# Side chains at the interface of a minibinder and a bacterial monooxygenase

Target, an antibiotic biosynthesis monooxygenase: MIAIIVDFEAKPGHGADLRDALLAQASNSKTHEPGCRHFDVVANPDNPEQFLLYELYDDAAAVEAHRAADYYARFRETIDPIVARRDFRQWELL

Starting minibinder, 66 residues: QNRFFDTRNPEDAIRLLRGLSEYLERAAERYLYLRRQGASEEEALEVYLSAARAVRRILRRYFFDQ

Computed backbone of the complex, before any changes:
């Protein structure tokens, strides 16, 4: 399985909008992607602009399908103007 | 940017095609599960159609937009 970990920080004042977009993406992936095993949106309780995603996919084709989804394109368009920082990591779940 | 496959390599091409076939099969099983749980035909079919659109987009990226 492939684990994806993403740290996000919203631009100042955009934490709620980023949170809502991340939760919508999580719901879409869990509903529509048979290869998405897990999708957590984690908030920092001390900083309303910081989030962590923990995502789990069956394999590389499942990750490609996640990225190719129509709602993923809309999600990326939505967050692009409001994200200050994004740190992406990809690991193998043993 | 972060491509998992180089389809100029036949071994990568077949790995991708097999992975996408498995993905669609799982989408069909999820369709059946949703219908058994009382989802409408429209709601359940949309899960499969969403997967099919994603597969089509992947195939375009790897085999046509090189």
């Amino acid at each position: 399985m492939i684990a994806i970990i993403v740290d996000f920080e919203a631009k100042p004042g955009h934490g709620a909008d980023l949170r809502d977009a991340l939760l919508a993406q999580a719901s879409n992936s869990k509903t529509h992607e048979p290869g998405c095993r897990h999708f957590d949106v984690v908030a920092n309780p001390d900083n309303p602009e910081q989030f962590l995603l923990y995502e789990l996919y069956d394999d590389a084709a499942a990750v490609e399908a996640h990225r190719a989804a129509d709602y993923y394109a809309r999600f990326r368009e939505t967050i692009d103007p409001i994200v200050a920082r994004r740190d992406f990591r990809q690991w193998e779940l043993l | 940017q972060n491509r998992f496959f180089d389809t100029r390599n036949p071994e990568d091409a077949i790995r991708l095609l097999r992975g996408l076939s498995e993905y669609l099969e799982r989408a069909a099983e999820r369709y059946l599960y949703l219908r058994r749980q009382g989802a409408s035909e429209e709601e359940a079919l949309e899960v499969y159609l969403s997967a099919a659109r994603a597969v089509r987009r992947i195939l375009r990226r790897y085999f046509f937009d090189q």

The site on the target centred on an alanine-rich helical stretch around Ala60 to Ala68, with acidic groups at Asp58, Glu64 and Asp70 and a neighbouring loop containing Pro34. The binder met it with an N-terminal loop and two helices. All structures and binding effects here were computational predictions, with no experimental measurements behind them.

## The first helix and the approach to target Ala60 and Glu64

The first mutant changed binder Tyr23 to Phe. The tyrosine lay against target Pro34, Gly35, Ala62 and Ala65. This mutant was predicted to bind more weakly than the start. Phe kept only Pro34 and Ala65, and binder Arg30 lost its hydrogen bond to the backbone of target Glu33. The hydroxyl probably helped the ring fill this patch.

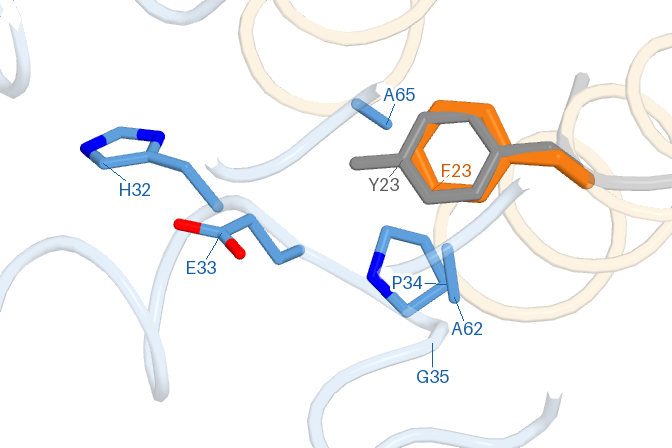
Binder Tyr23 to Phe near target Pro34, Gly35, Ala62 and Ala65, with the old side chain gray, the new one orange and target residues blue. These views use one predicted model apiece and draw its polar contacts as dashes; the discussion ignores those that don't recur across predictions.

Next, binder Leu20, which only grazed target Ala61, went to Arg. The change was predicted to impair binding severely, and the complex could not be modelled reliably. So slight a contact did not explain this, though a charge there may have disturbed the binder's own packing.

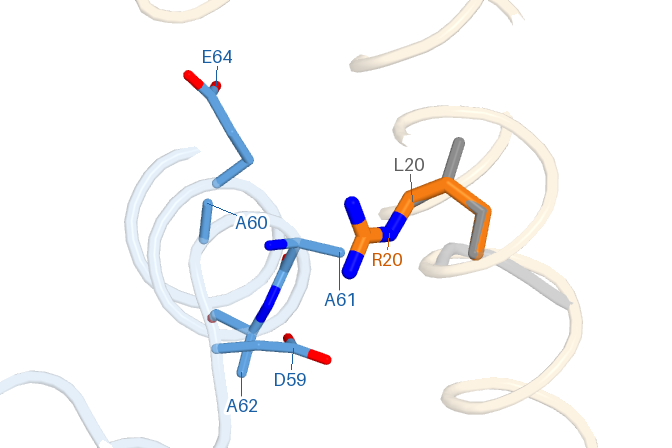
Binder Leu20 to Arg, overlaid on the earlier design's pose, near target Ala60, Ala61 and Ala62.

Binder Phe5 to Val replaced a loop ring that rested on target Ala60. The mutant was far inferior by the score, and its placement was uncertain. Valine may have been too short to cover the alanine.

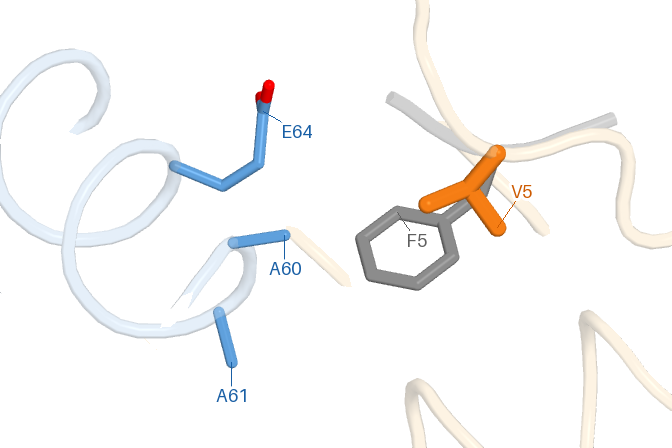
Binder Phe5 to Val beside target Ala60, Ala61 and Glu64.

Binder Arg3 to Lys came together with Ile58 to Met. Arg3 brushed target Glu64, while Ile58, in the second helix, sat against target Glu64, Ala65 and Ala68. A much weaker binder was expected, and no dependable docking emerged. The longer methionine might have fitted poorly, but the two effects could not be separated.

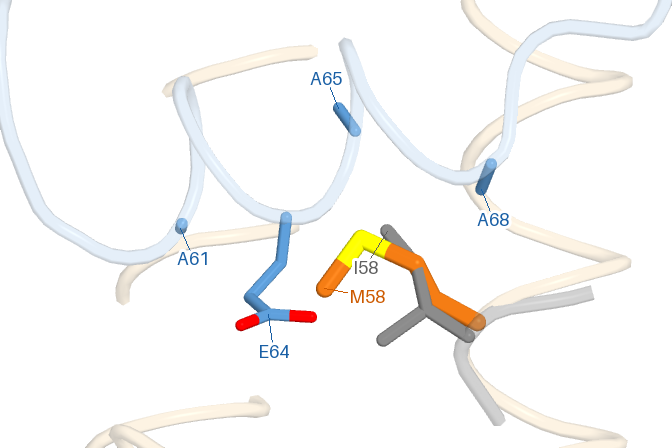
Binder Ile58 to Met near target Glu64, Ala65 and Ala68.

## The salt bridges and the aromatic contacts

Binder Arg57 went to Lys. The arginine lay along target Ala68, hydrogen-bonded to its backbone and formed a salt bridge with target Asp70. Predicted binding was essentially unchanged, and Arg stayed. Lysine reproduced all those contacts, suggesting that either long, positive side chain would serve.

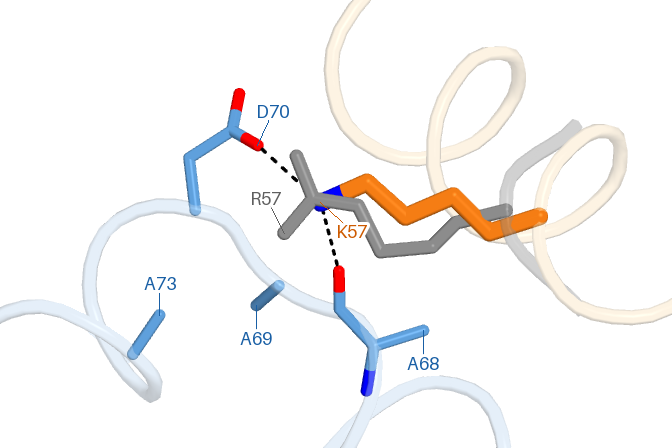
Binder Arg57 to Lys beside target Ala68 and Asp70.

Another mutant combined binder Phe5 to Tyr, at the target Ala60 contact, with Arg26 to Lys, where arginine touched target Pro34 and paired with target Asp58. It was predicted to bind more tightly and became the best design so far, carrying both mutations forward. Both new residues kept the old contacts. Binder Val47 gained a contact with target His32, while binder Tyr23 lost target Gly35. A subtle shift in seating may have helped, but neither mutation could be credited alone.

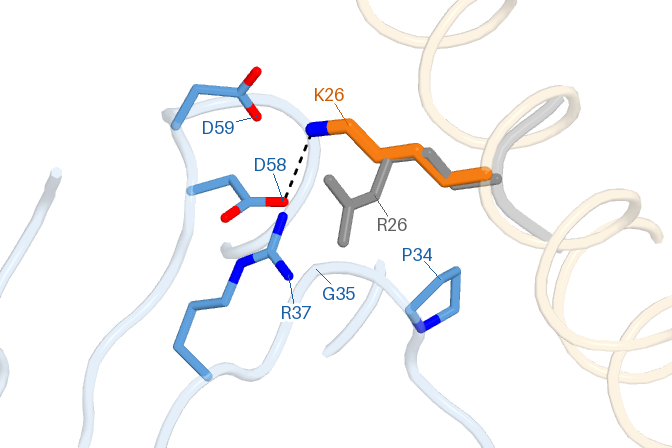
Binder Arg26 to Lys near target Pro34, Arg37 and Asp58.

On that background, binder Phe4 to Ile was paired with Arg61 to Lys. Phe4 nestled among target Ile2, Ala60, Val63, Glu64 and Gln90, and Arg61 formed a salt bridge with target Glu64. The pair was predicted to impair binding greatly. Lys kept the bridge, but Ile reached only Ala60 and Glu64, and binder Asn2 lost its backbone hydrogen bond to target Arg67. That suggested a loosened loop, although the lysine could have contributed.

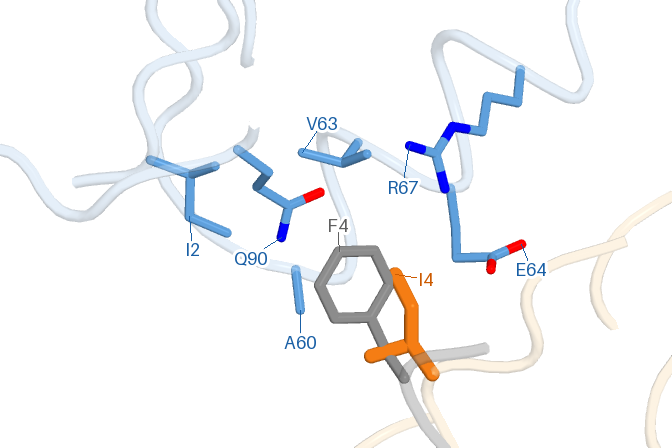
Binder Phe4 to Ile among target Ile2, Ala60, Val63, Glu64, Arg67 and Gln90.

Binder Tyr5 to Gly was then combined with Tyr23 to Phe. Tyr5 covered target Ala60, and Tyr23 now touched target Pro34, Ala62 and Ala65. This mutant was far inferior to the best design so far by the score, with no trustworthy model of the complex. Phe23 had already been unfavorable alone, and glycine probably added to the damage by removing a ring and making the loop more flexible.

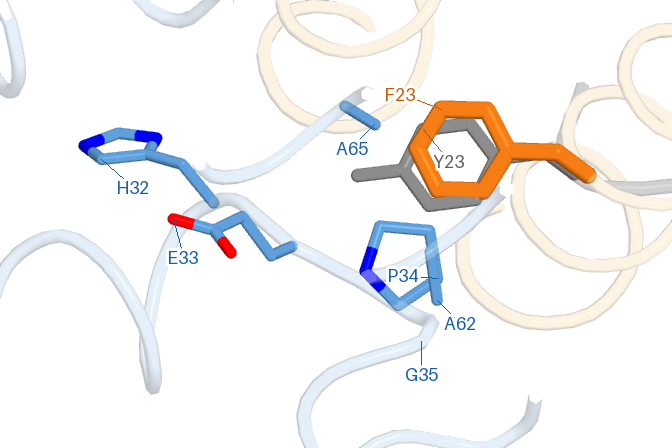
Binder Tyr23 to Phe near target Pro34, Ala62 and Ala65.

## The N-terminus and the helical faces

Binder Asn2, whose backbone hydrogen-bonded to target Arg67, was changed to Met. The score hardly moved, and Asn was retained. The bond survived, as was reasonable for an interaction made by the main chain.

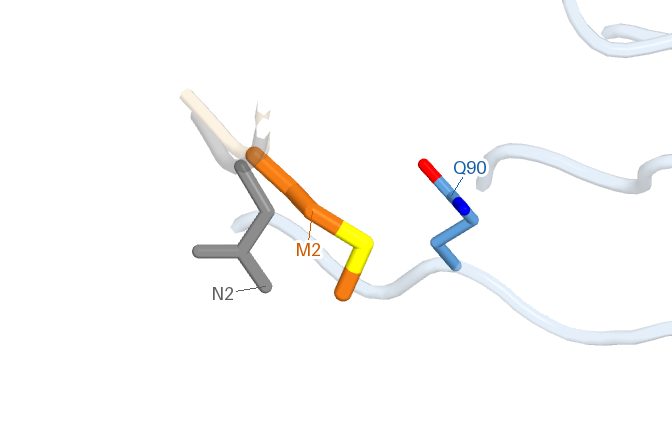
Binder Asn2 to Met, with target Gln90.

Binder Ile58 to Tyr put a ring where isoleucine met target Glu64, Ala65 and Ala68. The mutant was expected to be a far weaker binder, and its position on the target was left in doubt. There was probably too little room for tyrosine between the two helices.

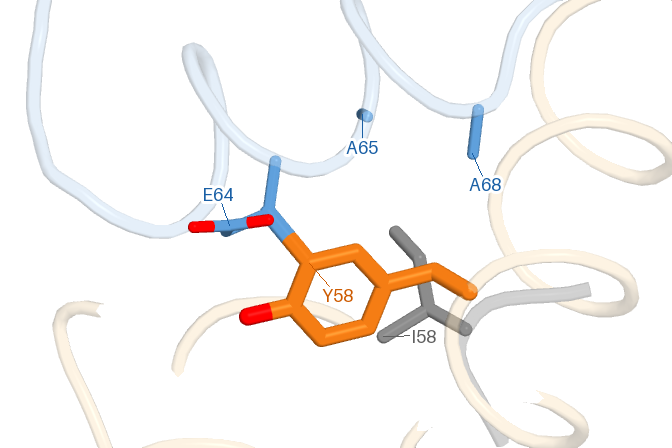
Binder Ile58 to Tyr facing target Glu64, Ala65 and Ala68.

Binder Lys26 to Ser was tested with Glu46 to Asn. Lys26 contacted target Pro34 and Asp58, whereas Glu46 just skimmed target His32. Together they were predicted to weaken binding. Ser still touched Pro34 but lacked the salt bridge to Asp58, and Asn made no lasting target contact. The missing charge pair was the likelier cause, though it was not isolated.

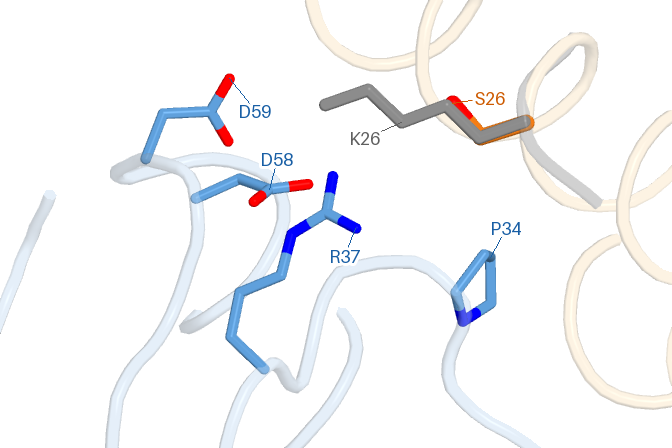
Binder Lys26 to Ser near target Pro34 and Asp58.

Binder Arg30 to Tyr replaced a residue that touched target Pro34 and hydrogen-bonded to the backbones of target Lys30 and Thr31. The result was inferior by the score. Tyr kept Pro34 but lost the hydrogen bonds, while binder Gln1 gained one to target Tyr72. Arginine's positive, donor-rich tip probably suited the carbonyls at the end of that target helix better.

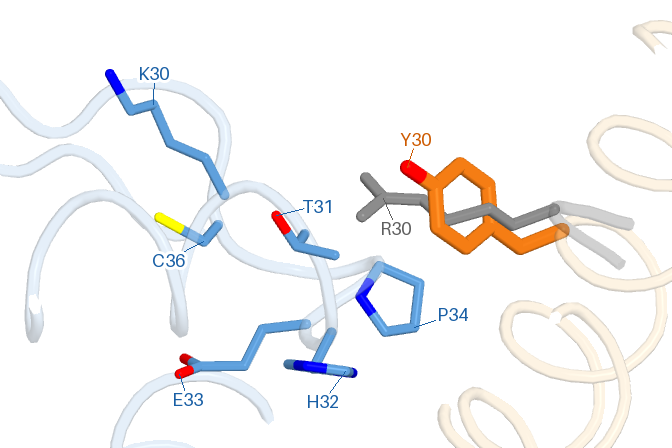
Binder Arg30 to Tyr near target Lys30, Thr31 and Pro34.

## Around target Glu64 and Ala68

Binder Phe4 to Arg accompanied Ile58 to Leu. Phe4 occupied the patch bounded by target Ile2, Ala60, Val63, Glu64 and Gln90, and Ile58 met target Glu64, Ala65 and Ala68. This mutant was predicted to bind more weakly. Leu kept the isoleucine's contacts. Arg formed a salt bridge with Glu64 and a hydrogen bond to Gln90, but left the nonpolar residues and approached the like charge of target Arg67. Binder Asn2 lost its bond to Arg67, and binder Arg61 its bridge to Glu64. Repulsion and competition for Glu64 were plausible causes, without clearing the leucine.

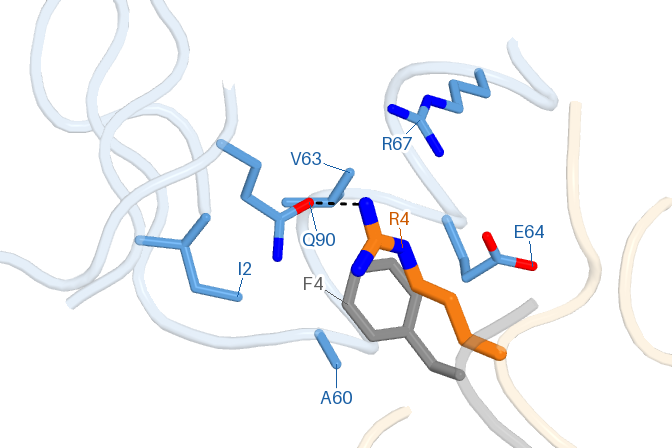
Binder Phe4 to Arg near target Glu64, Arg67 and Gln90.

Binder Arg57, the partner of target Ala68 and Asp70, was next changed to Tyr. Binding was predicted to suffer heavily, and no convincing bound arrangement was found. Unlike lysine, tyrosine offered Asp70 no positive charge, and its rigid ring may have fitted badly.

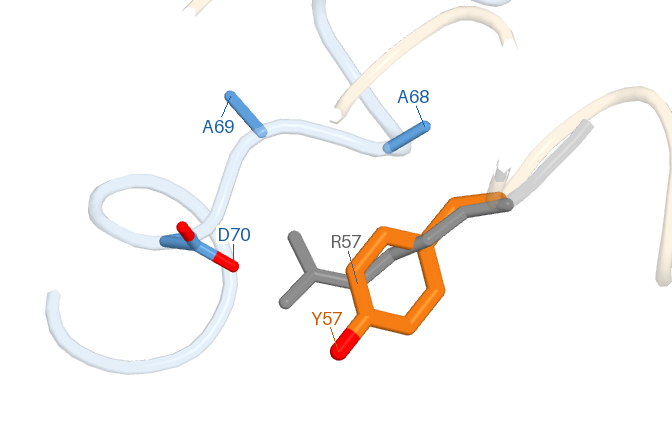
Binder Arg57 to Tyr, overlaid on the earlier design's pose, beside target Ala68, Ala69 and Asp70.

Binder Phe4 to Gln was made alone, replacing the ring that touched target Ile2, Ala60, Val63, Glu64 and Gln90. It was predicted to improve binding and was carried forward. Gln gave up Ile2 but stayed against Ala60, Val63 and Glu64, adding a hydrogen bond to Gln90 and a backbone one to Glu64. Binder Tyr5 also gained contact with target Ala61 and Glu64. Glutamine apparently suited this partly polar patch, offering reach and hydrogen bonding that isoleucine lacked, without arginine's charge.

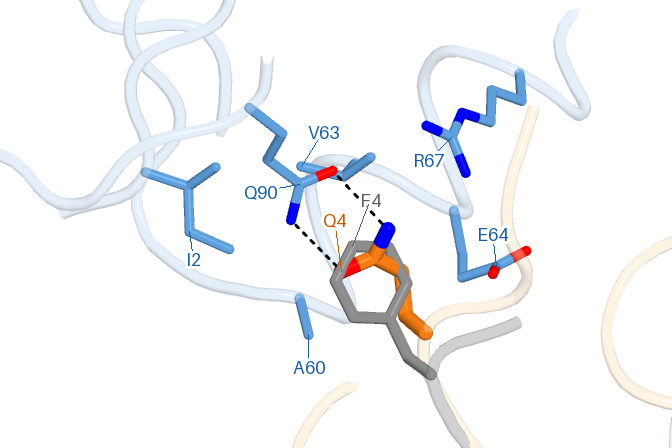
Binder Phe4 to Gln near target Ala60, Val63, Glu64 and Gln90.

With Gln4 in place, binder Ile58 went to Val, shortening the side chain that met target Glu64, Ala65 and Ala68. The mutant was superior by the score and was kept. Val touched only Glu64, while binder Ser50 gained contact with target His32. The smaller residue may have let the helix settle more comfortably, consistent with the poor predictions for Tyr and for the Met-containing pair.

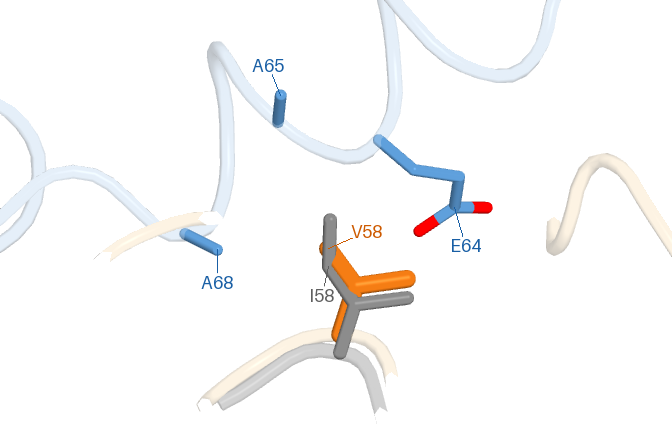
Binder Ile58 to Val near target Glu64, Ala65 and Ala68.

## The interface as a whole

The best design overall carried Phe4 to Gln, Phe5 to Tyr, Arg26 to Lys and Ile58 to Val. It was predicted to bind far more tightly than the start, with a confidently modelled interface.

Final sequence: QNRQYDTRNPEDAIRLLRGLSEYLEKAAERYLYLRRQGASEEEALEVYLSAARAVRRVLRRYFFDQ

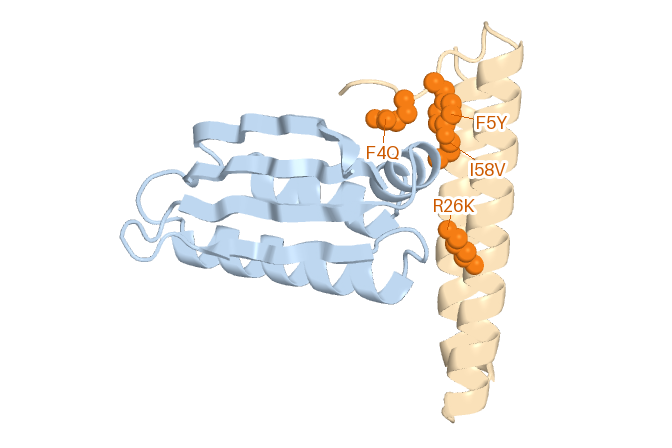
The final complex, with the target pale blue, the binder pale orange and side chains that differ from the start as orange spheres.

In the binder's loop, the predictions favored neutral, polar Gln at position 4, reaching target Glu64 and Gln90, and an aromatic ring at position 5 over target Ala60. Binder position 2 worked through its backbone and tolerated Met. In the first helix they favored keeping Leu20, Tyr23 against target Pro34 and Ala65, a positive residue at 26 for target Asp58, and Arg30 for the target's backbone carbonyls. In the second they favored Arg or Lys at 57 for target Asp70 and compact Val at 58, with binder Arg53, Arg61 and Tyr62 retaining polar contacts to target Asp70 or Glu64.

They argued against a small residue at binder position 5, Arg at 20, Phe at 23, and Tyr at 30, 57 or 58. Less certainly, since the evidence came from paired mutations, they also disfavored Ile or Arg at binder position 4 and removing the charge at 26.